Researcher: The target is a bacterial DUF2147 domain-containing protein: MKNLILSLTILLSSLVVSANETNPKIYGYWLNNDSEILLIQTNNTFSRRYQSEVLAKGELIIGDNNISVLRTDTGEEYKLEYFLGEKTLVVKKPNSDEAWLFTKVGD

The starting nanobody, numbered sequentially, is: EVQLVESGGGLVQPGGSLTLSCAASGFTISDYRLAWYRQAPGKKRELVAFILDPSDTTYMDSVKGRFTISRDNAKNSVYLQMNSLRAEDTAVYYCAAISIVELRVSWGQGTLVTVSS

A model of the two together, with the target as the first chain:
């Protein structure tokens, strides 16, 4: 499967790059109600901090309406749903009423 | 040494208006994003309004069109104009200064707003 995967990966990489770039507003600095700052970087890494202290960090796979999270600080993996407005980001666990609201505070 | 001091809270009837002020000392606000938060009794604190500059503001949905955040860097102050006040606006209001360089938020001690007939 190595050669077939490489060929398919090249075609999918073109499509995946296009799909990932459909949500450029998600990148930047985000502030929540608990005064935590979430940074999402263009290399699809993130950190969430309170008063400079790292609460979470890891890597993201950003889909159209969900985010797959790999916590590189704990090894935990999970999936979240998200909604992205002009300056708002709402993130929630699937099948949950609990949500986190973020406001964009920098690019 | 770094302080944010809110003022202008008080008792007001529904439909009334109030202007909150926040004076900063020990630092200059020009390098900071500024915000107002509020916390009602028994509720989690919530972000009410955010300002980077006069053309870059954000409001929670329930206050859009009623509240206006502004900043005056020369006076080292941030303001919240609150119009058409409702009972659900009753809370302690906190001024906040946000540094994205230090990834840190500095808080004031709060000012109480009570909207009641």
């Amino acid at each position: 499967m190595k050669n077939l995967i490489l060929s398919l990966t090249i075609l999918l990489s073109s499509l995946v790059v296009s799909a990932n770039e459909t949500n450029p507003k998600i990148y930047g600095y985000w502030l929540n109600n608990d005064s935590e700052i979430l940074l999402i970087q263009t290399n699809n890494t993130f950190s969430r901090r309170y008063q400079s202290e790292v609460l979470a960090k890891g890597e993201l796979i950003i889909g159209d309406n969900n985010i797959s999270v790999l916590r590189t600080d704990t090894g935990e993996e999970y999936k979240l749903e998200y909604f992205l407005g002009e300056k708002t980001l709402v993130v929630k666990k699937p099948n949950s009423d609990e949500a986190w609201l973020f406001t964009k505070v920098g690019d | 040494e770094v302080q944010l001091v809110e003022s202008g809270g008080g008792l007001v009837q529904p439909g009334g208006s109030l202007t909150l002020s926040c004076a900063a000392s020990g630092f200059t606000i020009s390098d900071y994003r500024l915000a107002w938060y509020r916390q009602a009794p028994g509720k989690k604190r919530e972000l009410v309004a955010f300002i980077l500059d006069p053309s870059d503001t954000t409001y929670m949905d329930s206050v859009k069109g009623r509240f206006t955040i502004s900043r005056d860097n020369a006076k080292n102050s941030v303001y919240l104009q609150m119009n058409s006040l409702r009972a659900e606006d009753t809370a302690v209001y906190y001024c906040a200064a946000i540094s994205i360089v230090e990834l840190r938020v500095s808080w004031g001690q709060g000012t109480l707003v009570t909207v009641s007939s």

Modeller: All structures and outcomes here are computed predictions, unverified by measurement.

Researcher: Do F50W, T58V and E102S together make the nanobody a weaker binder?

Modeller: Yes, it is predicted to be weaker. In the start, CDR2 residues F50 and T58 rest against target V105 and T103 respectively, while E102 in CDR3 grazes target S52. The variant cannot be placed reliably, and no single mutation can be blamed. The start remains the incumbent.

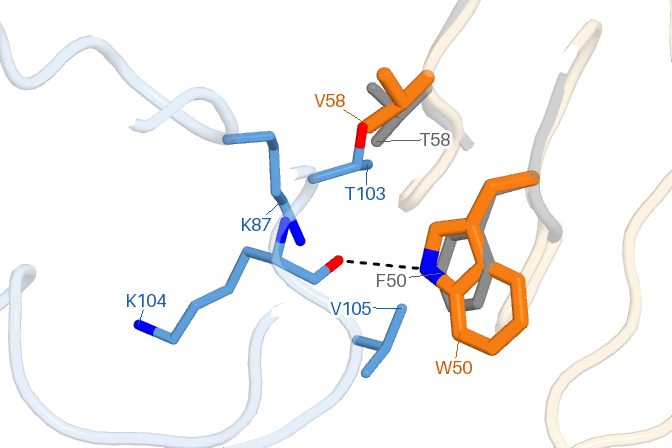
F50W and T58V near target K87, T103, K104 and V105, with old side chains gray, new ones orange and target residues blue. Each close-up shows one of several predicted models, with close polar atoms joined by dashes; the discussion ignores those that don't recur across predictions.

Researcher: After the I100L mutation, does binding go down?

Modeller: No, predicted binding goes up sharply. Isoleucine at this CDR3 position touches target Y29; leucine keeps that contact and also reaches target V105. Moving the branch one carbon outward probably fits this hydrophobic patch better. Framework R45 also gains a hydrogen bond to the backbone of target N33. This variant becomes the incumbent.

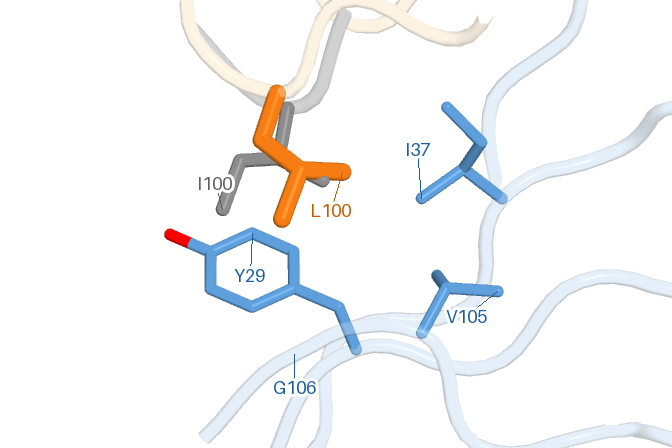
I100L beside target Y29, I37 and V105.

Researcher: Is binding impaired by S99W, L100Y and R104L in CDR3?

Modeller: Yes, severely in the prediction, with no dependable bound arrangement. S99 only brushes target I37, L100 bridges target Y29 and V105, and R104 lies against target Q51 while hydrogen-bonding to S52. Two new rings may crowd the site, and leucine lacks arginine's polar group, but these effects cannot be separated.

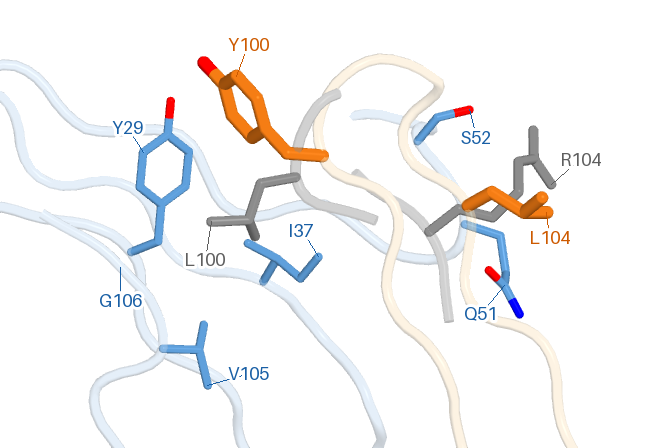
L100Y and R104L laid onto the incumbent's pose, near target Y29, Q51, S52 and V105.

Researcher: Should the S55G variant be considered a downgrade from the incumbent?

Modeller: Yes, a large predicted downgrade. Neither residue at this CDR2 position keeps a steady target contact, yet binder Y37 and R45 lose their hold on target N32 and N33. Glycine might loosen CDR2, but local contacts do not explain the result.

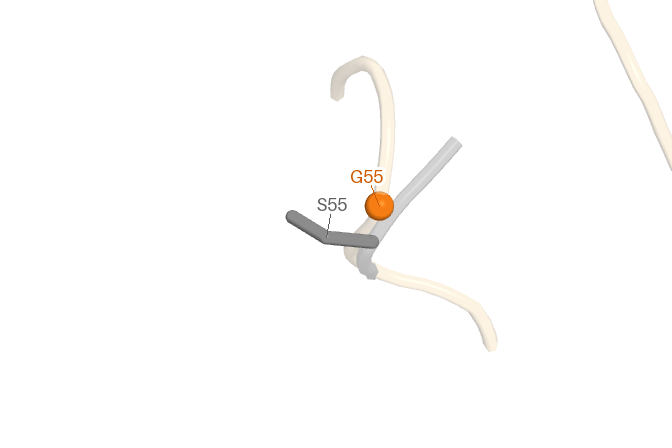
S55G, with no target residue close enough to draw.

Researcher: Does V105W in the nanobody's CDR3 weaken binding?

Modeller: Yes, modelled binding is far weaker. The valine sits against target S35, and its backbone hydrogen-bonds to target Q51. Tryptophan yields no trustworthy placement, perhaps because it is too bulky for that close approach.

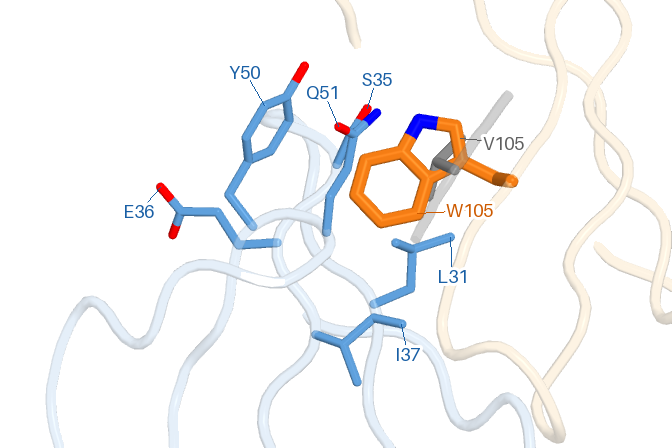
Binder V105W near target L31, S35 and Q51.

Researcher: Does binding drop after T58Y?

Modeller: Yes, it is predicted to drop steeply. Both side chains contact target T103 from CDR2, but the ring adds no new partner, and binder R45 loses its hydrogen bond to target N33. The extra bulk may shift how the nanobody sits.

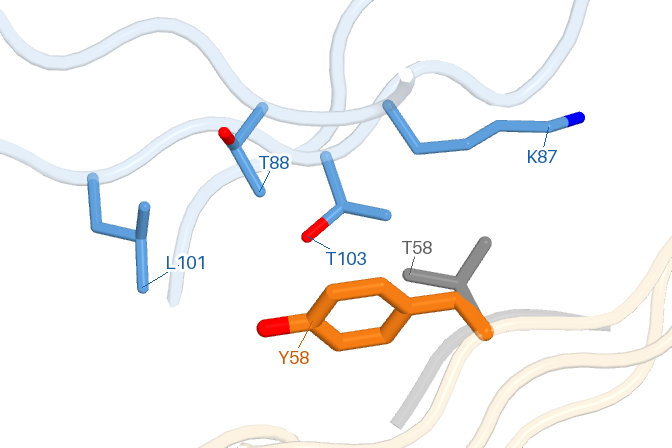
T58Y near target K87, T88, L101 and T103.

Researcher: Does L100F impair binding?

Modeller: Yes, it is expected to impair it badly. Leucine spans target Y29 and V105, whereas phenylalanine leaves the complex without a reliable geometry. A rigid, flat ring may fit poorly here despite being hydrophobic.

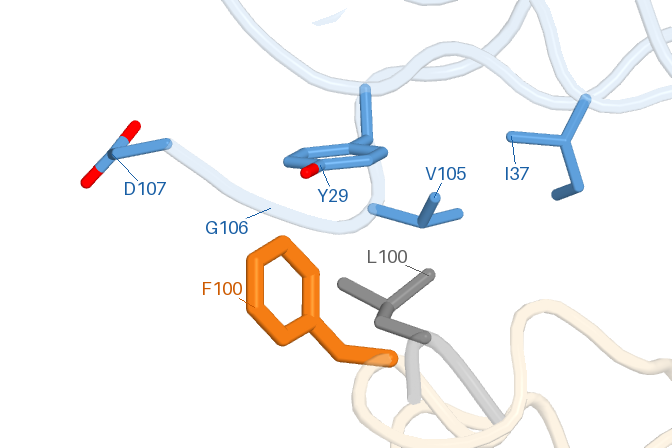
L100F beside target Y29, I37 and V105.

Researcher: Is the I98M variant a step down from the incumbent?

Modeller: Yes, a long step down in predicted binding. I98 in CDR3 leans on target L31, and with methionine no clear binding mode emerges. Its longer, more flexible chain may suit that spot less than a compact, branched one.

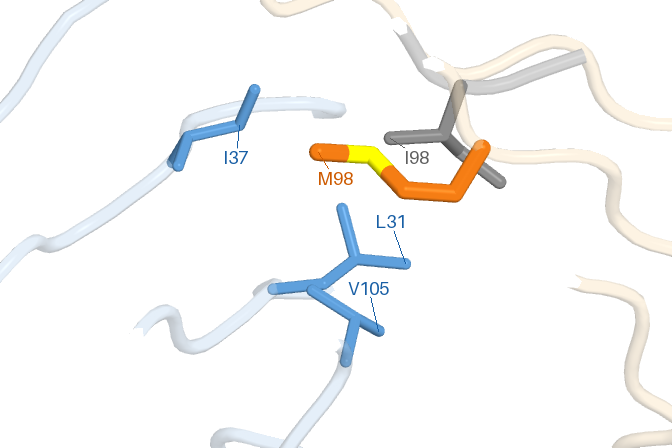
I98M near target L31, I37 and V105.

Researcher: Does L100V make a weaker binder?

Modeller: Yes, a much weaker one by prediction, and its placement is uncertain. Valine is probably too short to link target Y29 and V105 as leucine does. Like the original isoleucine, it also branches right next to the backbone.

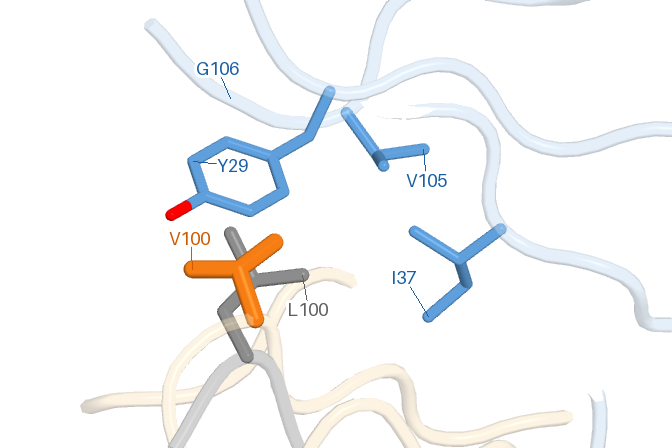
L100V beside target Y29, I37 and V105.

Researcher: With D56K, does binding fall?

Modeller: Yes, computed binding falls a long way. D56 in CDR2 forms a salt bridge with target K87. Lysine would put two positive charges together, which likely explains why no convincing complex appears.

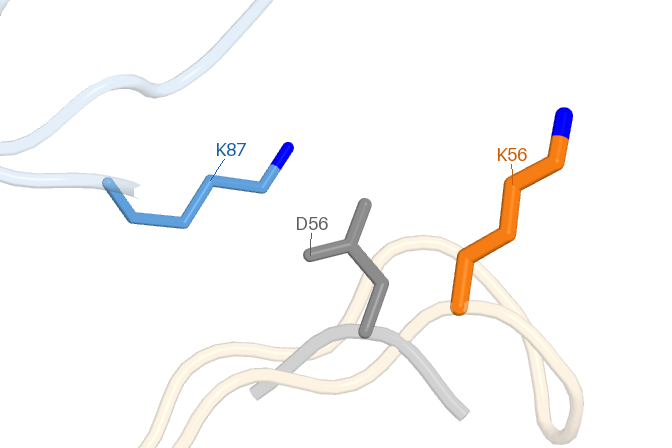
D56K beside target K87.

Researcher: Is binding impaired by combining R33E, L52Y and I98V?

Modeller: Yes, heavily, as modelled. R33 in CDR1 hydrogen-bonds to the backbone of target V105, L52 in CDR2 has no consistent partner, and I98 contacts target L31. The variant has no dependable placement. Glutamate cannot donate arginine's hydrogen bond, a plausible cause, though it is not isolated here.

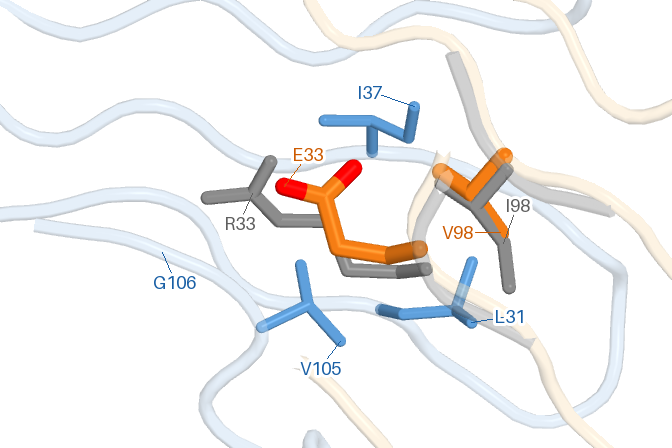
I98V and R33E near target L31, I37, V105 and G106.

Researcher: Does I98D count as a downgrade?

Modeller: Yes, a major predicted downgrade, with no reliable bound structure. Replacing isoleucine puts a charge beside the hydrophobic target L31, where aspartate would probably shed water without finding a compensating partner.

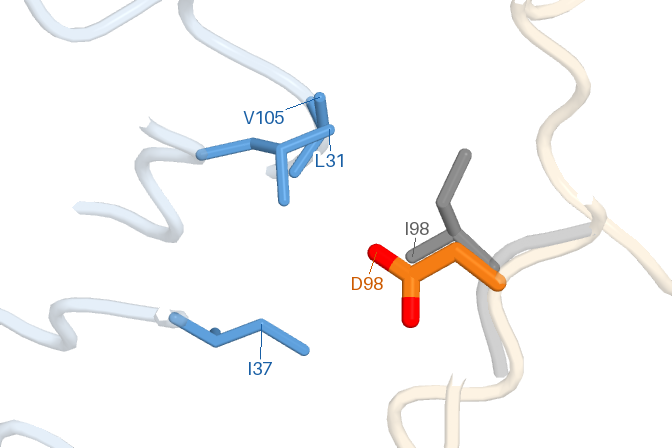
I98D laid onto the incumbent's pose, near target L31, I37 and V105.

Researcher: Does the nanobody bind more weakly with V105S?

Modeller: Yes, it is expected to bind far more weakly. Serine keeps the backbone hydrogen bond to target Q51 but loses valine's packing against target S35. Together with the tryptophan result, this suggests a need for modest nonpolar bulk.

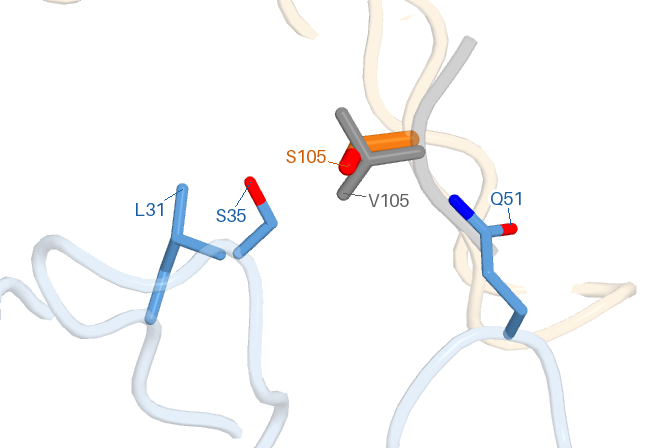
Binder V105S near target L31, S35 and Q51.

Researcher: After F50W alone, does binding go down?

Modeller: Yes, predicted binding goes down greatly. Tryptophan retains phenylalanine's contact with target V105 and adds a hydrogen bond to the backbone of target K104. However, binder Y37 and R45 lose their contacts with target N32 and N33. The larger ring may lever the framework away from that loop.

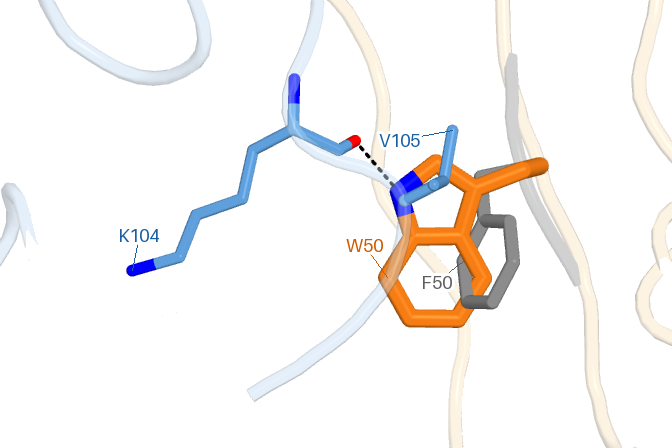
F50W near target K104 and V105, with the old binder laid onto the new pose.

Researcher: Is binding impaired by T28S, L34F and I98V together?

Modeller: Not at all; predicted binding is enhanced. CDR1 positions 28 and 34 make no steady target contact before or after. Where I98 presses on target L31, valine only skims L31 and I37. Binder R33 gains packing against target V105, while binder L47 loses target T103. These contacts do not clearly explain the gain, and no mutation earns the credit alone. All three join I100L in the incumbent.

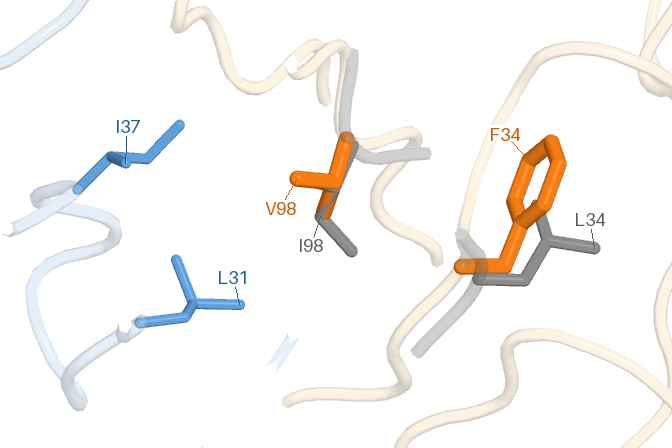
I98V and L34F, with target L31 and I37.

Researcher: Should the F50L variant be considered a downgrade from that incumbent?

Modeller: No, a predicted upgrade, and it is kept. Leucine preserves the contact with target V105, binder L52 now joins it there, and binder L47 regains target T103. Given the opposite result with tryptophan, a smaller hydrophobic residue seems to let its neighbours settle closer.

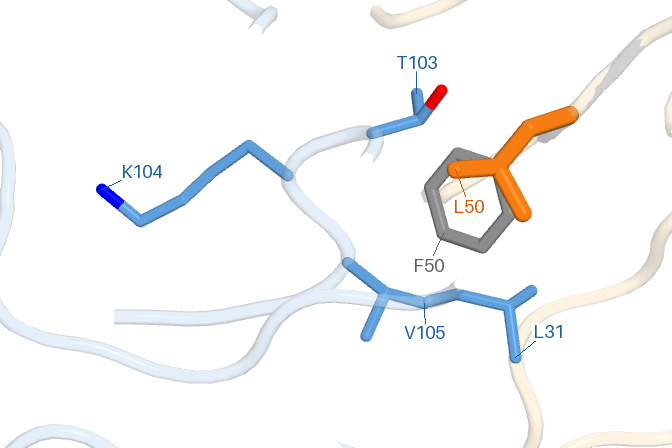
F50L near target L31, T103, K104 and V105.

Researcher: Which design is best overall?

Modeller: The one carrying T28S, L34F, F50L, I98V and I100L, which has a confidently modelled interface and is predicted to bind far better than the start: EVQLVESGGGLVQPGGSLTLSCAASGFSISDYRFAWYRQAPGKKRELVALILDPSDTTYMDSVKGRFTISRDNAKNSVYLQMNSLRAEDTAVYYCAAVSLVELRVSWGQGTLVTVSS

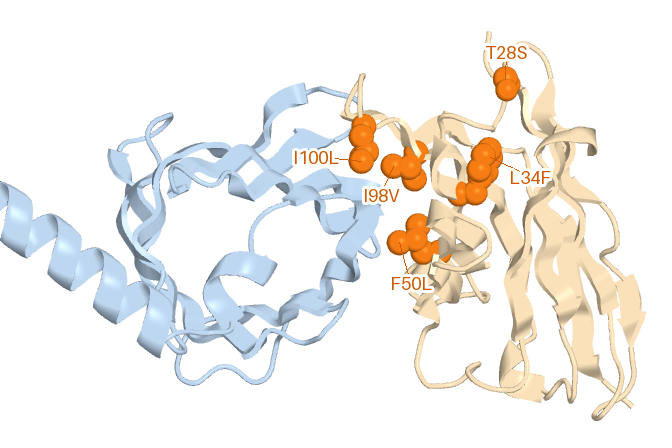
The final complex, with the target pale blue, the binder pale orange and side chains that differ from the start as orange spheres.

Researcher: What does this target want from a binder?

Modeller: The predictions favor closely fitted aliphatic side chains against its strands. Leucine at binder position 100 bridges target Y29 and V105, and leucines at 50 and 52 meet that same valine. Binder L103 covers target Y29, I37 and R49, binder V105 and W107 meet target S35, and binder L47 and T58 meet target T103. Position 98 appears to suit a compact, branched hydrophobic residue.

Around that packing, they favor polar anchors: an acidic D56 facing target K87, R33 bonding to the backbone of target V105, and framework Y37, R45 and L47 bonding to the target's N32 to D34 loop. Binder residues 102 to 105 hold target Q51 and S52, largely through backbone hydrogen bonds.

On the binder, they disfavor tryptophan at 50 or 105, tyrosine at 58, an aromatic ring or valine at 100, serine at 105, methionine or aspartate at 98, lysine at 56 and glycine at 55.